# Mutations in an antibody Fv directed at NAD(P)H-dependent oxidoreductase subunit E

Target, NAD(P)H-dependent oxidoreductase subunit E from Oscillospiraceae: MKRLDVNVCVCTQCVMNGALEIAESVKSLQKLKNQLRFDTSVRVNATEKLCDGTCKDASPLVVVDGEPIEKATSDAVMAKIISKIAKG

Starting Fv, with heavy (HC) and light (LC) chains each numbered sequentially: VH: QVQLVESGPEMRKPGESLKISCKTSGYSFTSSGIAWVRQLPGKGLQWMGIIYPEDGETRYHPSVQGHVTMSTDSSLTTAYLQWSSLKASDTGIYYCARTKVFIPDISLIQSWGQGTLVTVSS VL: DIQLTQSPDSLAVSLGERATINCKSSQSLYHDLFKVHLLAWYQHKSGQPPKLLFFWGKDRFSGVSDRFSGSGSGTDFTLTIDNLQAEDVALYYCQHLMGLPHNFGQGTKLEIK

All structures and outcomes described here were computed, and none was measured experimentally.

## Round 1: LC F34M

The LC F34M variant was predicted to be far less able to bind the target than the starting design. Phe34, in CDR-L1, had rested against target Leu36 and Ile82. With methionine, the complex could not be modeled reliably. This hydrophobic patch may suit a rigid, flat ring better than a flexible chain.

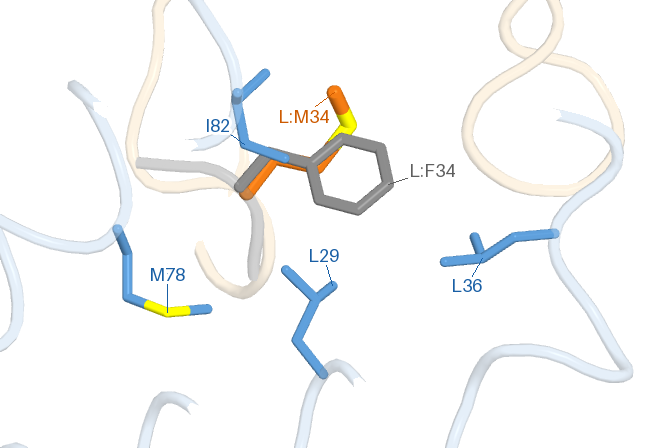
LC F34M near target Leu36 and Ile82, with the old side chain gray, the new one orange and target residues blue. Throughout, dashed lines are the polar contacts of just the one model drawn; some don't hold up in repeat predictions, and the text doesn't count them.

## Round 2: LC R60D

Modeling suggested that, upon LC R60D, the binder lost much of its affinity. Arg60, in CDR-L2, had only grazed target Lys87, and the variant had no dependable placement. Aspartate might seem a natural partner for lysine, so that faint contact did not explain the loss.

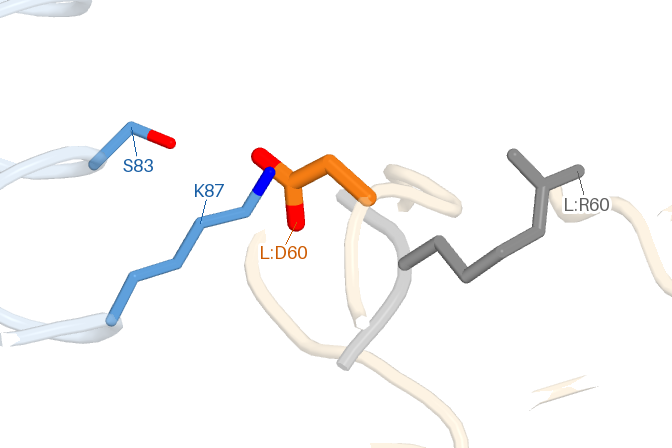
LC R60D, overlaid on the earlier pose, near target Ser83 and Lys87.

## Round 3: LC V36Y

Predicted binding was greatly diminished by LC V36Y. Val36, in CDR-L1, had sat against Ala79 and Ile82 on a target helix. No trustworthy complex emerged with tyrosine, whose ring was plausibly too large for a spot so close to the helix.

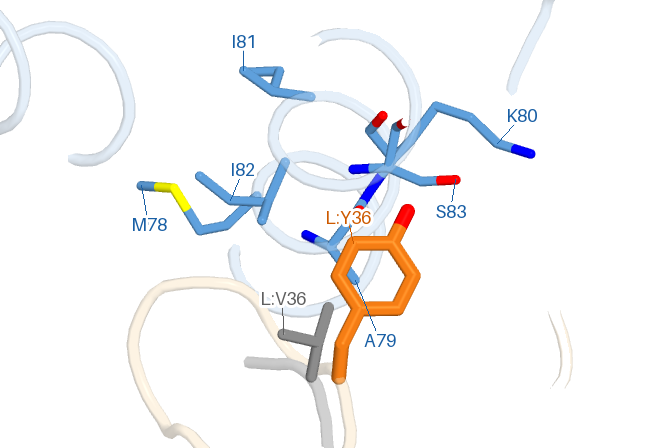
LC V36Y, overlaid on the earlier pose, near target Ala79 and Ile82.

## Round 4: HC F102Y and LC F55T

In simulations, the variant carrying HC F102Y and LC F55T was predicted to bind far less favorably than the starting design. HC Phe102, in CDR-H3, had formed a backbone hydrogen bond with target Arg37 and nestled against Phe38, Ile85 and Ala86. Framework LC Phe55 had covered target Ala86 and Lys87. The variant's placement was uncertain. Either a hydroxyl in nonpolar surroundings or the loss of the LC ring could have been responsible.

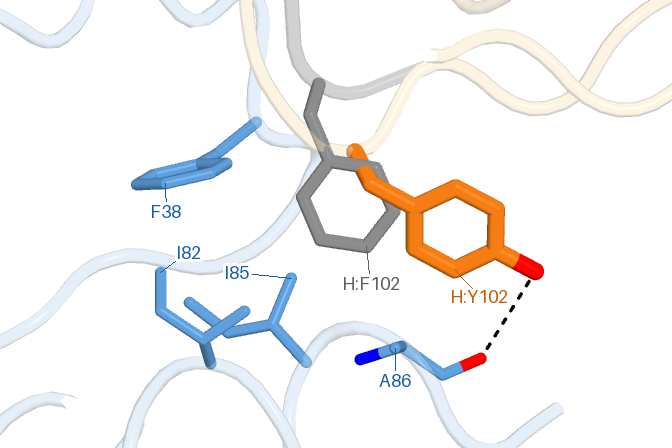
HC F102Y among target Phe38, Ile82, Ile85 and Ala86.

## Round 5: LC F61W

The model suggested that LC F61W left affinity higher than before. Phe61, in CDR-L2, had made no lasting contact, whereas tryptophan lay against target Lys87. The larger indole probably reached the lysine's long aliphatic stem, a common partner for aromatic rings. This variant became the best design so far.

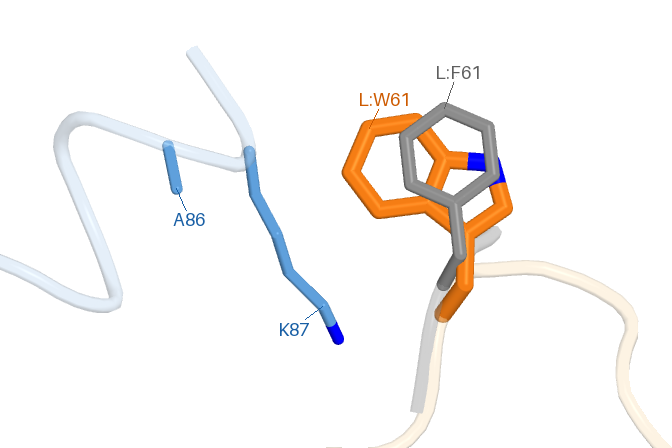
LC F61W beside target Ala86 and Lys87.

## Round 6: HC Y52F and HC V101P

HC Y52F with HC V101P was expected to leave the binder better able to bind the target. In CDR-H2, Tyr52 had only brushed target Arg37, while Phe52 packed against it. In CDR-H3, Pro101 kept valine's contact with the same arginine. Elsewhere, HC Glu54 gained a salt bridge to target Arg37, HC Ile103 met target Gln35, and LC Phe34 reached target Leu29. Proline may have steadied the loop, but neither mutation was tried alone. Both were carried forward.

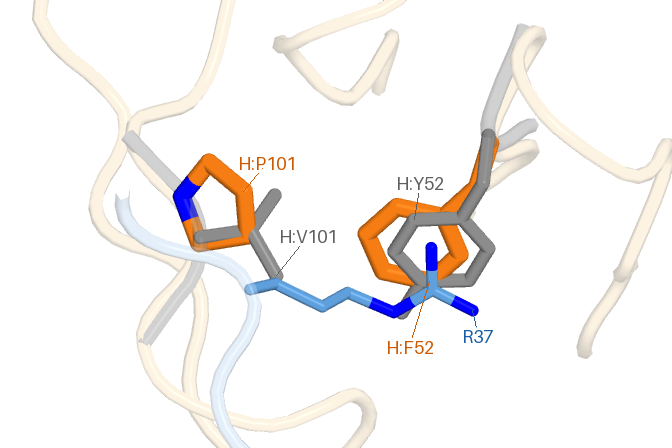
HC V101P and HC Y52F around target Arg37.

## Round 7: LC F34Y and LC R60G

Modeling suggested that, upon LC F34Y and LC R60G, affinity fell sharply, and no reliable complex was obtained. Phe34 had been touching target Leu29, Leu32 and Ile82, a nonpolar setting likely to disfavor a hydroxyl. Arg60 had been hydrogen bonding through its backbone to target Lys87, and glycine could have loosened that stretch. The two effects could not be separated.

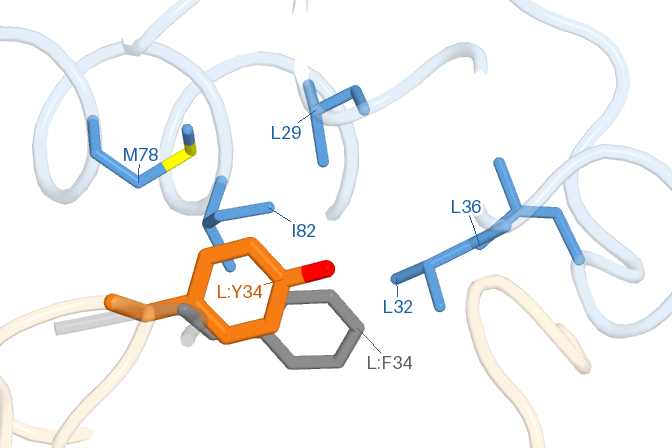
LC F34Y, overlaid on the earlier pose, near target Leu29, Leu32 and Ile82.

## Round 8: LC W61F

Computed binding was greatly weakened by the reversion LC W61F. Phenylalanine again failed to hold the contact that tryptophan made with target Lys87. The LC Arg60 backbone bond to that lysine also disappeared, as did HC Lys100 packing on target Ile85, although HC Ser31 gained contact with target Asp39. Trp61 thus appeared to support its neighbors as well, and it was retained.

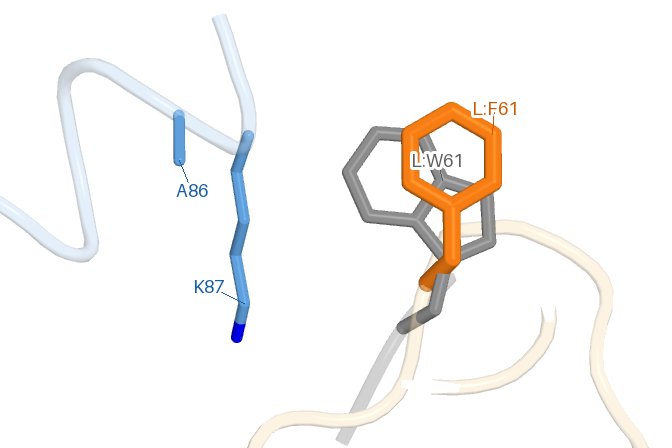
LC W61F beside target Ala86 and Lys87.

## Round 9: HC I103M

In simulations, the HC I103M variant was predicted to bind more favorably than the best design so far. Ile103, in CDR-H3, had touched target Gln35 and Leu36, while methionine kept only Leu36. LC Phe34 shifted from target Leu29 to Leu36, and the salt bridge from HC Glu54 to target Arg37 was lost. These contacts offered no clear explanation, though an unbranched chain may have fitted better around the leucine. The mutation was carried forward.

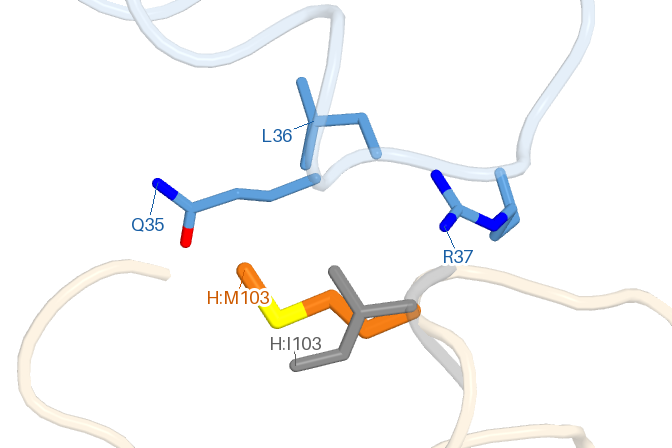
HC I103M beside target Gln35, Leu36 and Arg37.

## Round 10: HC S32Y and LC K58S

The model suggested that HC S32Y with LC K58S left affinity about where it was. In CDR-H1, Tyr32 just reached target Gly88, where serine had made no stable contact. LC position 58, in CDR-L2, engaged the target with neither residue. LC Trp56 lost its hydrogen bond to the backbone of target Ile82. Both mutated sites appeared peripheral, and neither change was kept.

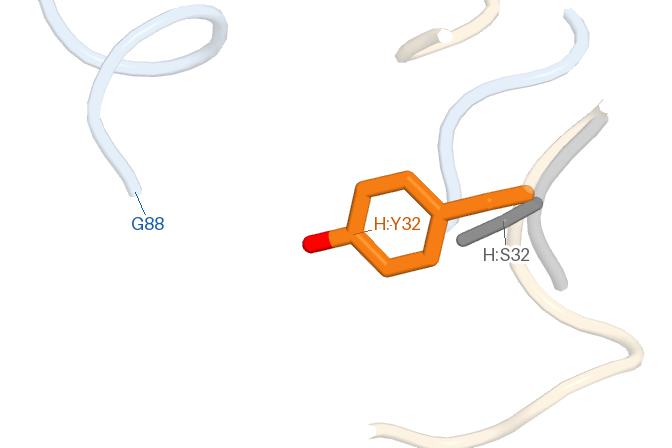
HC S32Y near target Gly88.

## Round 11: HC F102W

The HC F102W variant was predicted to be far less able to bind. Like phenylalanine, tryptophan made the backbone bond to target Arg37 and touched Phe38, Ile82, Ile85 and Ala86. HC Pro104 lost contact with Arg37, yet HC Glu54 and Lys100 gained salt bridges to target Arg37 and Asp39, respectively. The contacts therefore did not account for so large a loss. A site closely sized for phenylalanine would fit both this result and the paired tyrosine mutation.

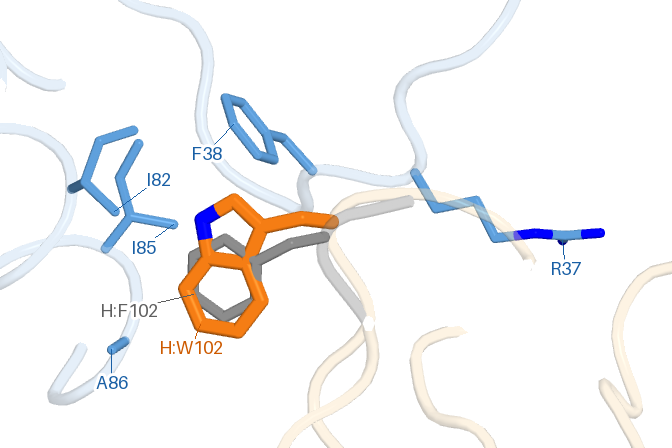
HC F102W among target Arg37, Phe38, Ile82, Ile85 and Ala86.

## Round 12: HC K100E and HC P101V

Modeling suggested that, upon HC K100E and HC P101V, the binder lost a great deal of affinity. Lys100, in CDR-H3, had hydrogen bonded to the backbone of target Ile85 and Gly88 and leaned on Ile85. Glutamate merely skimmed target Phe38, Asp39 and Ile85. Val101 kept the Arg37 contact and added a backbone bond to target Phe38. The charge reversal was a likely, though unisolated, cause, since glutamate cannot donate hydrogen bonds to carbonyls and would repel Asp39.

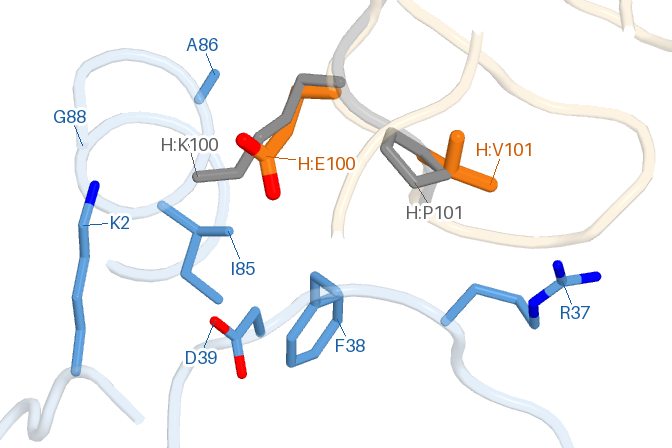
HC K100E and HC P101V near target Arg37, Phe38, Asp39, Ile85 and Gly88.

## Round 13: LC L33H and LC D59N

Predicted binding was diminished by LC L33H with LC D59N. In CDR-L1, His33 preserved leucine's packing on target Leu32 and added a hydrogen bond to Ser28. In CDR-L2, Asn59 scarcely touched target Ser83, to which aspartate had hydrogen bonded. HC Met103 also lost target Leu36. The new polar contact apparently failed to offset these losses.

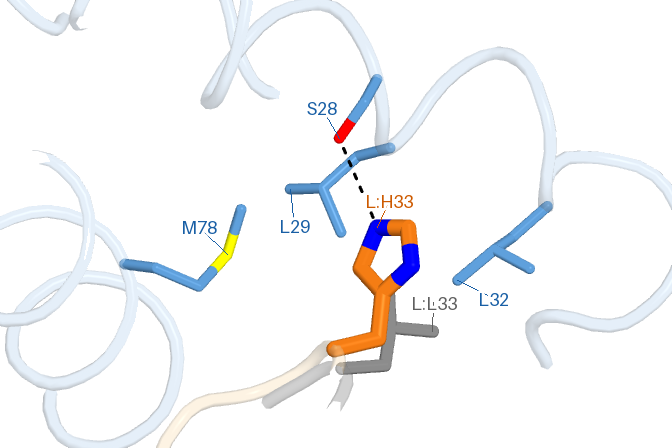
LC L33H near target Ser28 and Leu32.

## Round 14: LC F55R and LC W61R

In simulations, the variant with LC F55R and LC W61R was predicted to bind far less favorably than the best design so far and found no convincing pose. Phe55 had covered target Ser83, Ala86 and Lys87, and Trp61 had also lain against Lys87. The arginines probably both removed aromatic packing and brought repulsive charge near the lysine, though their individual effects were unknown.

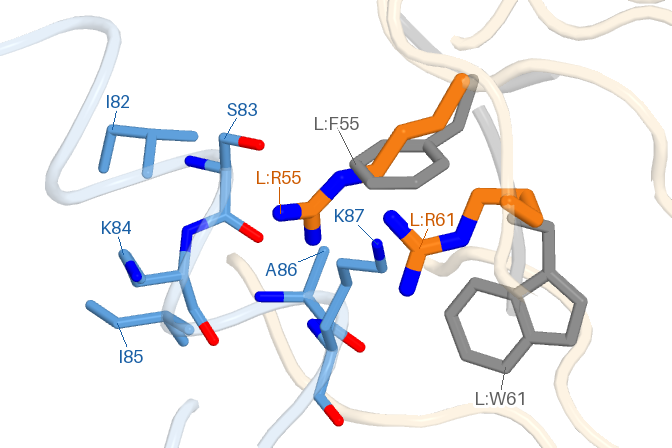
LC F55R and LC W61R, overlaid on the earlier pose, near target Ser83, Ala86 and Lys87.

## Round 15: HC P101H

The model suggested that HC P101H left affinity lower than before. Histidine packed against target Arg37 just as proline had, so the contacts gave no reason for the decline. Proline's value may have lain in restraining the CDR-H3 backbone, which neither histidine nor valine does to the same degree.

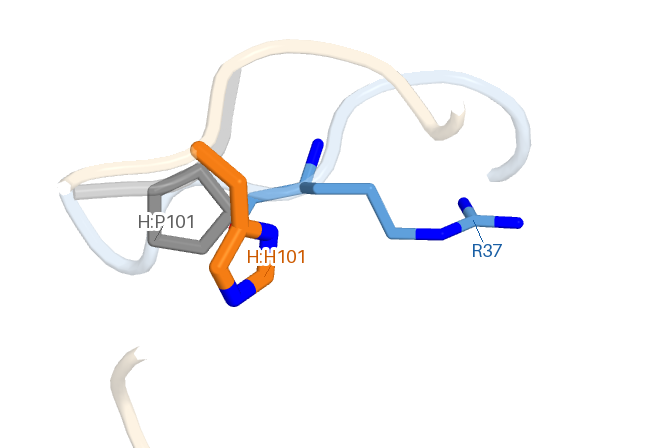
HC P101H beside target Arg37.

## Round 16: LC V36N and LC D59F

LC V36N with LC D59F was expected to leave the binder far less able to bind. Asn36 left target Ala79 for Asp75, hydrogen bonding to its backbone. Phe59 gave up the bond to target Ser83 and lay against Ala76 and Ala79. HC Lys100 and Gln110 gained packing on target Ala86, and LC Leu33 on Ser28, but HC Phe102 lost Ala86, HC Pro104 lost Arg37 and LC Phe34 lost Leu36. Together, the mutations seemed to shift the binder at the expense of its central packing.

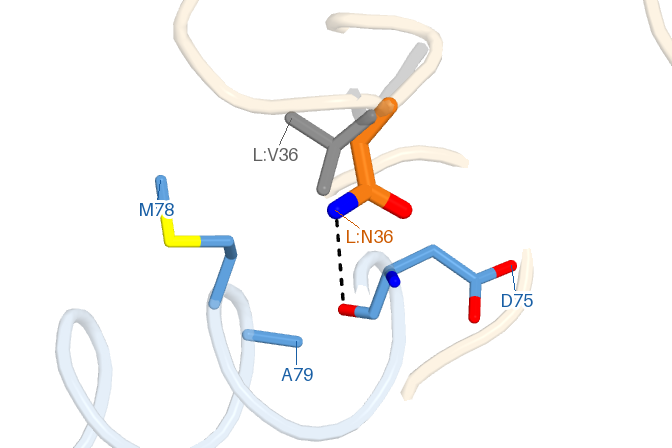
LC V36N near target Asp75, Met78 and Ala79, with the earlier binder overlaid on the new pose.

## Round 17: HC P104I and LC F34L

Modeling suggested that, upon HC P104I and LC F34L, the binder lost affinity. HC Ile104, in CDR-H3, maintained proline's contact with target Arg37. LC Leu34 still touched target Ile82 but no longer reached Leu36. Reduced coverage of that patch was a plausible cause, although removing proline may also have relaxed the loop.

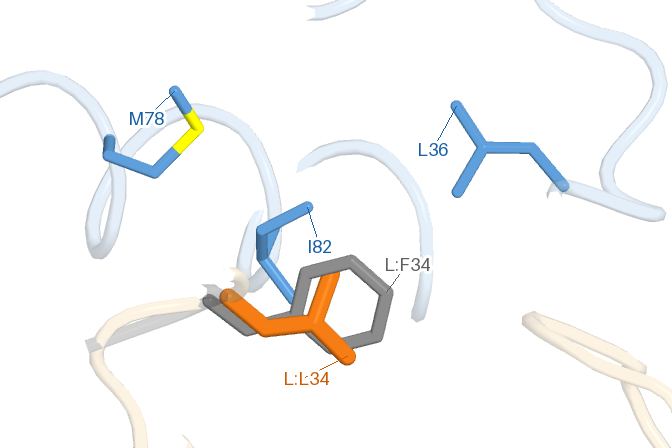
LC F34L near target Leu36, Met78 and Ile82.

## Round 18: HC S31Y and LC D59S

Computed binding was reduced by HC S31Y with LC D59S. In CDR-H1, Ser31 had lightly touched target Asp39, whereas tyrosine made no persistent contact. LC Ser59 only brushed target Ser83, forfeiting aspartate's hydrogen bond, while HC Lys100 gained a salt bridge to Asp39. Every replacement of Asp59 had now lost that bond and fared worse, suggesting a role for the carboxylate, although each came with another mutation.

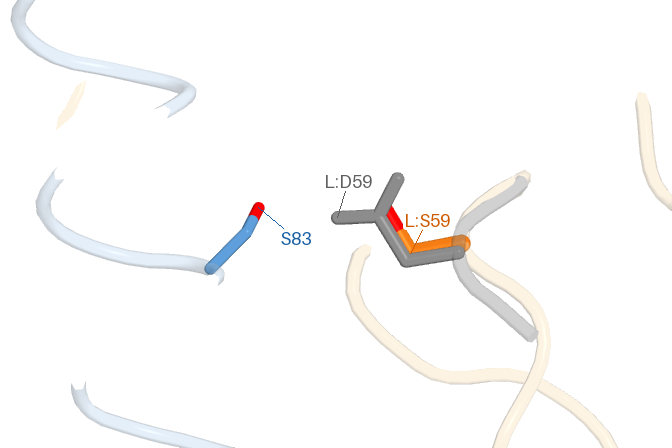
LC D59S beside target Ser83.

## The final design and the target's preferences

The best design overall came from round 9 and carried LC F61W, HC Y52F, HC V101P and HC I103M. Its interface was modeled with confidence, and it was predicted to bind far better than the starting Fv.

Final sequence: VH: QVQLVESGPEMRKPGESLKISCKTSGYSFTSSGIAWVRQLPGKGLQWMGIIFPEDGETRYHPSVQGHVTMSTDSSLTTAYLQWSSLKASDTGIYYCARTKPFMPDISLIQSWGQGTLVTVSS VL: DIQLTQSPDSLAVSLGERATINCKSSQSLYHDLFKVHLLAWYQHKSGQPPKLLFFWGKDRWSGVSDRFSGSGSGTDFTLTIDNLQAEDVALYYCQHLMGLPHNFGQGTKLEIK

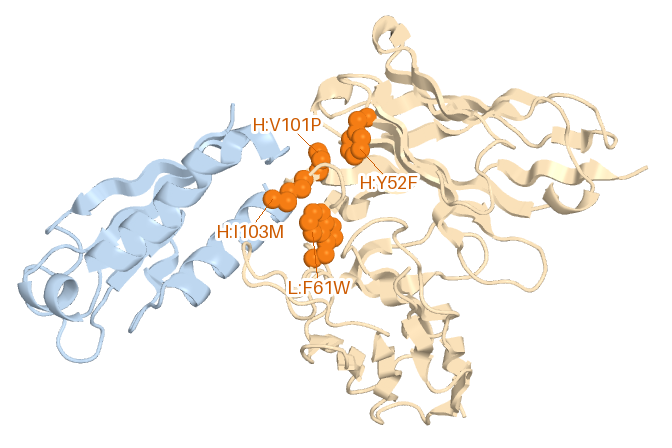
The final complex, with the target pale blue, the binder pale orange and the mutated side chains as orange spheres.

The predictions favored a binder that covered the target's Leu36 to Phe38 loop and the helical surface from Asp75 to Lys87. CDR-H3 did best with a rigid Pro101 against target Arg37, Phe102 against Phe38, Ile82, Ile85 and Ala86, and a flexible, nonpolar Met103 against Leu36. On the LC, the predictions favored Phe34 over target Leu36 and Ile82, a compact Val36 at Ala79, and the large indole of Trp61 at Lys87.

Paired mutations gave weaker support for keeping HC Phe52 and Pro104, a positive HC Lys100 near the target's C-terminus, an aromatic LC Phe55, and LC Asp59 as a hydrogen-bond acceptor for target Ser83. LC Lys35, paired with target Asp75, and LC Trp56, against the helix, belonged to the interface but were never varied.

The predictions argued against larger rings at HC 102 or LC 36, against replacing LC Phe34, Arg60 or Trp61, and, less directly, against negative charge at HC 100 or positive charge at LC 55 and 61. Added hydrogen bonds and salt bridges often accompanied poorer predicted binding, so well-fitted packing appeared to be the safer guide.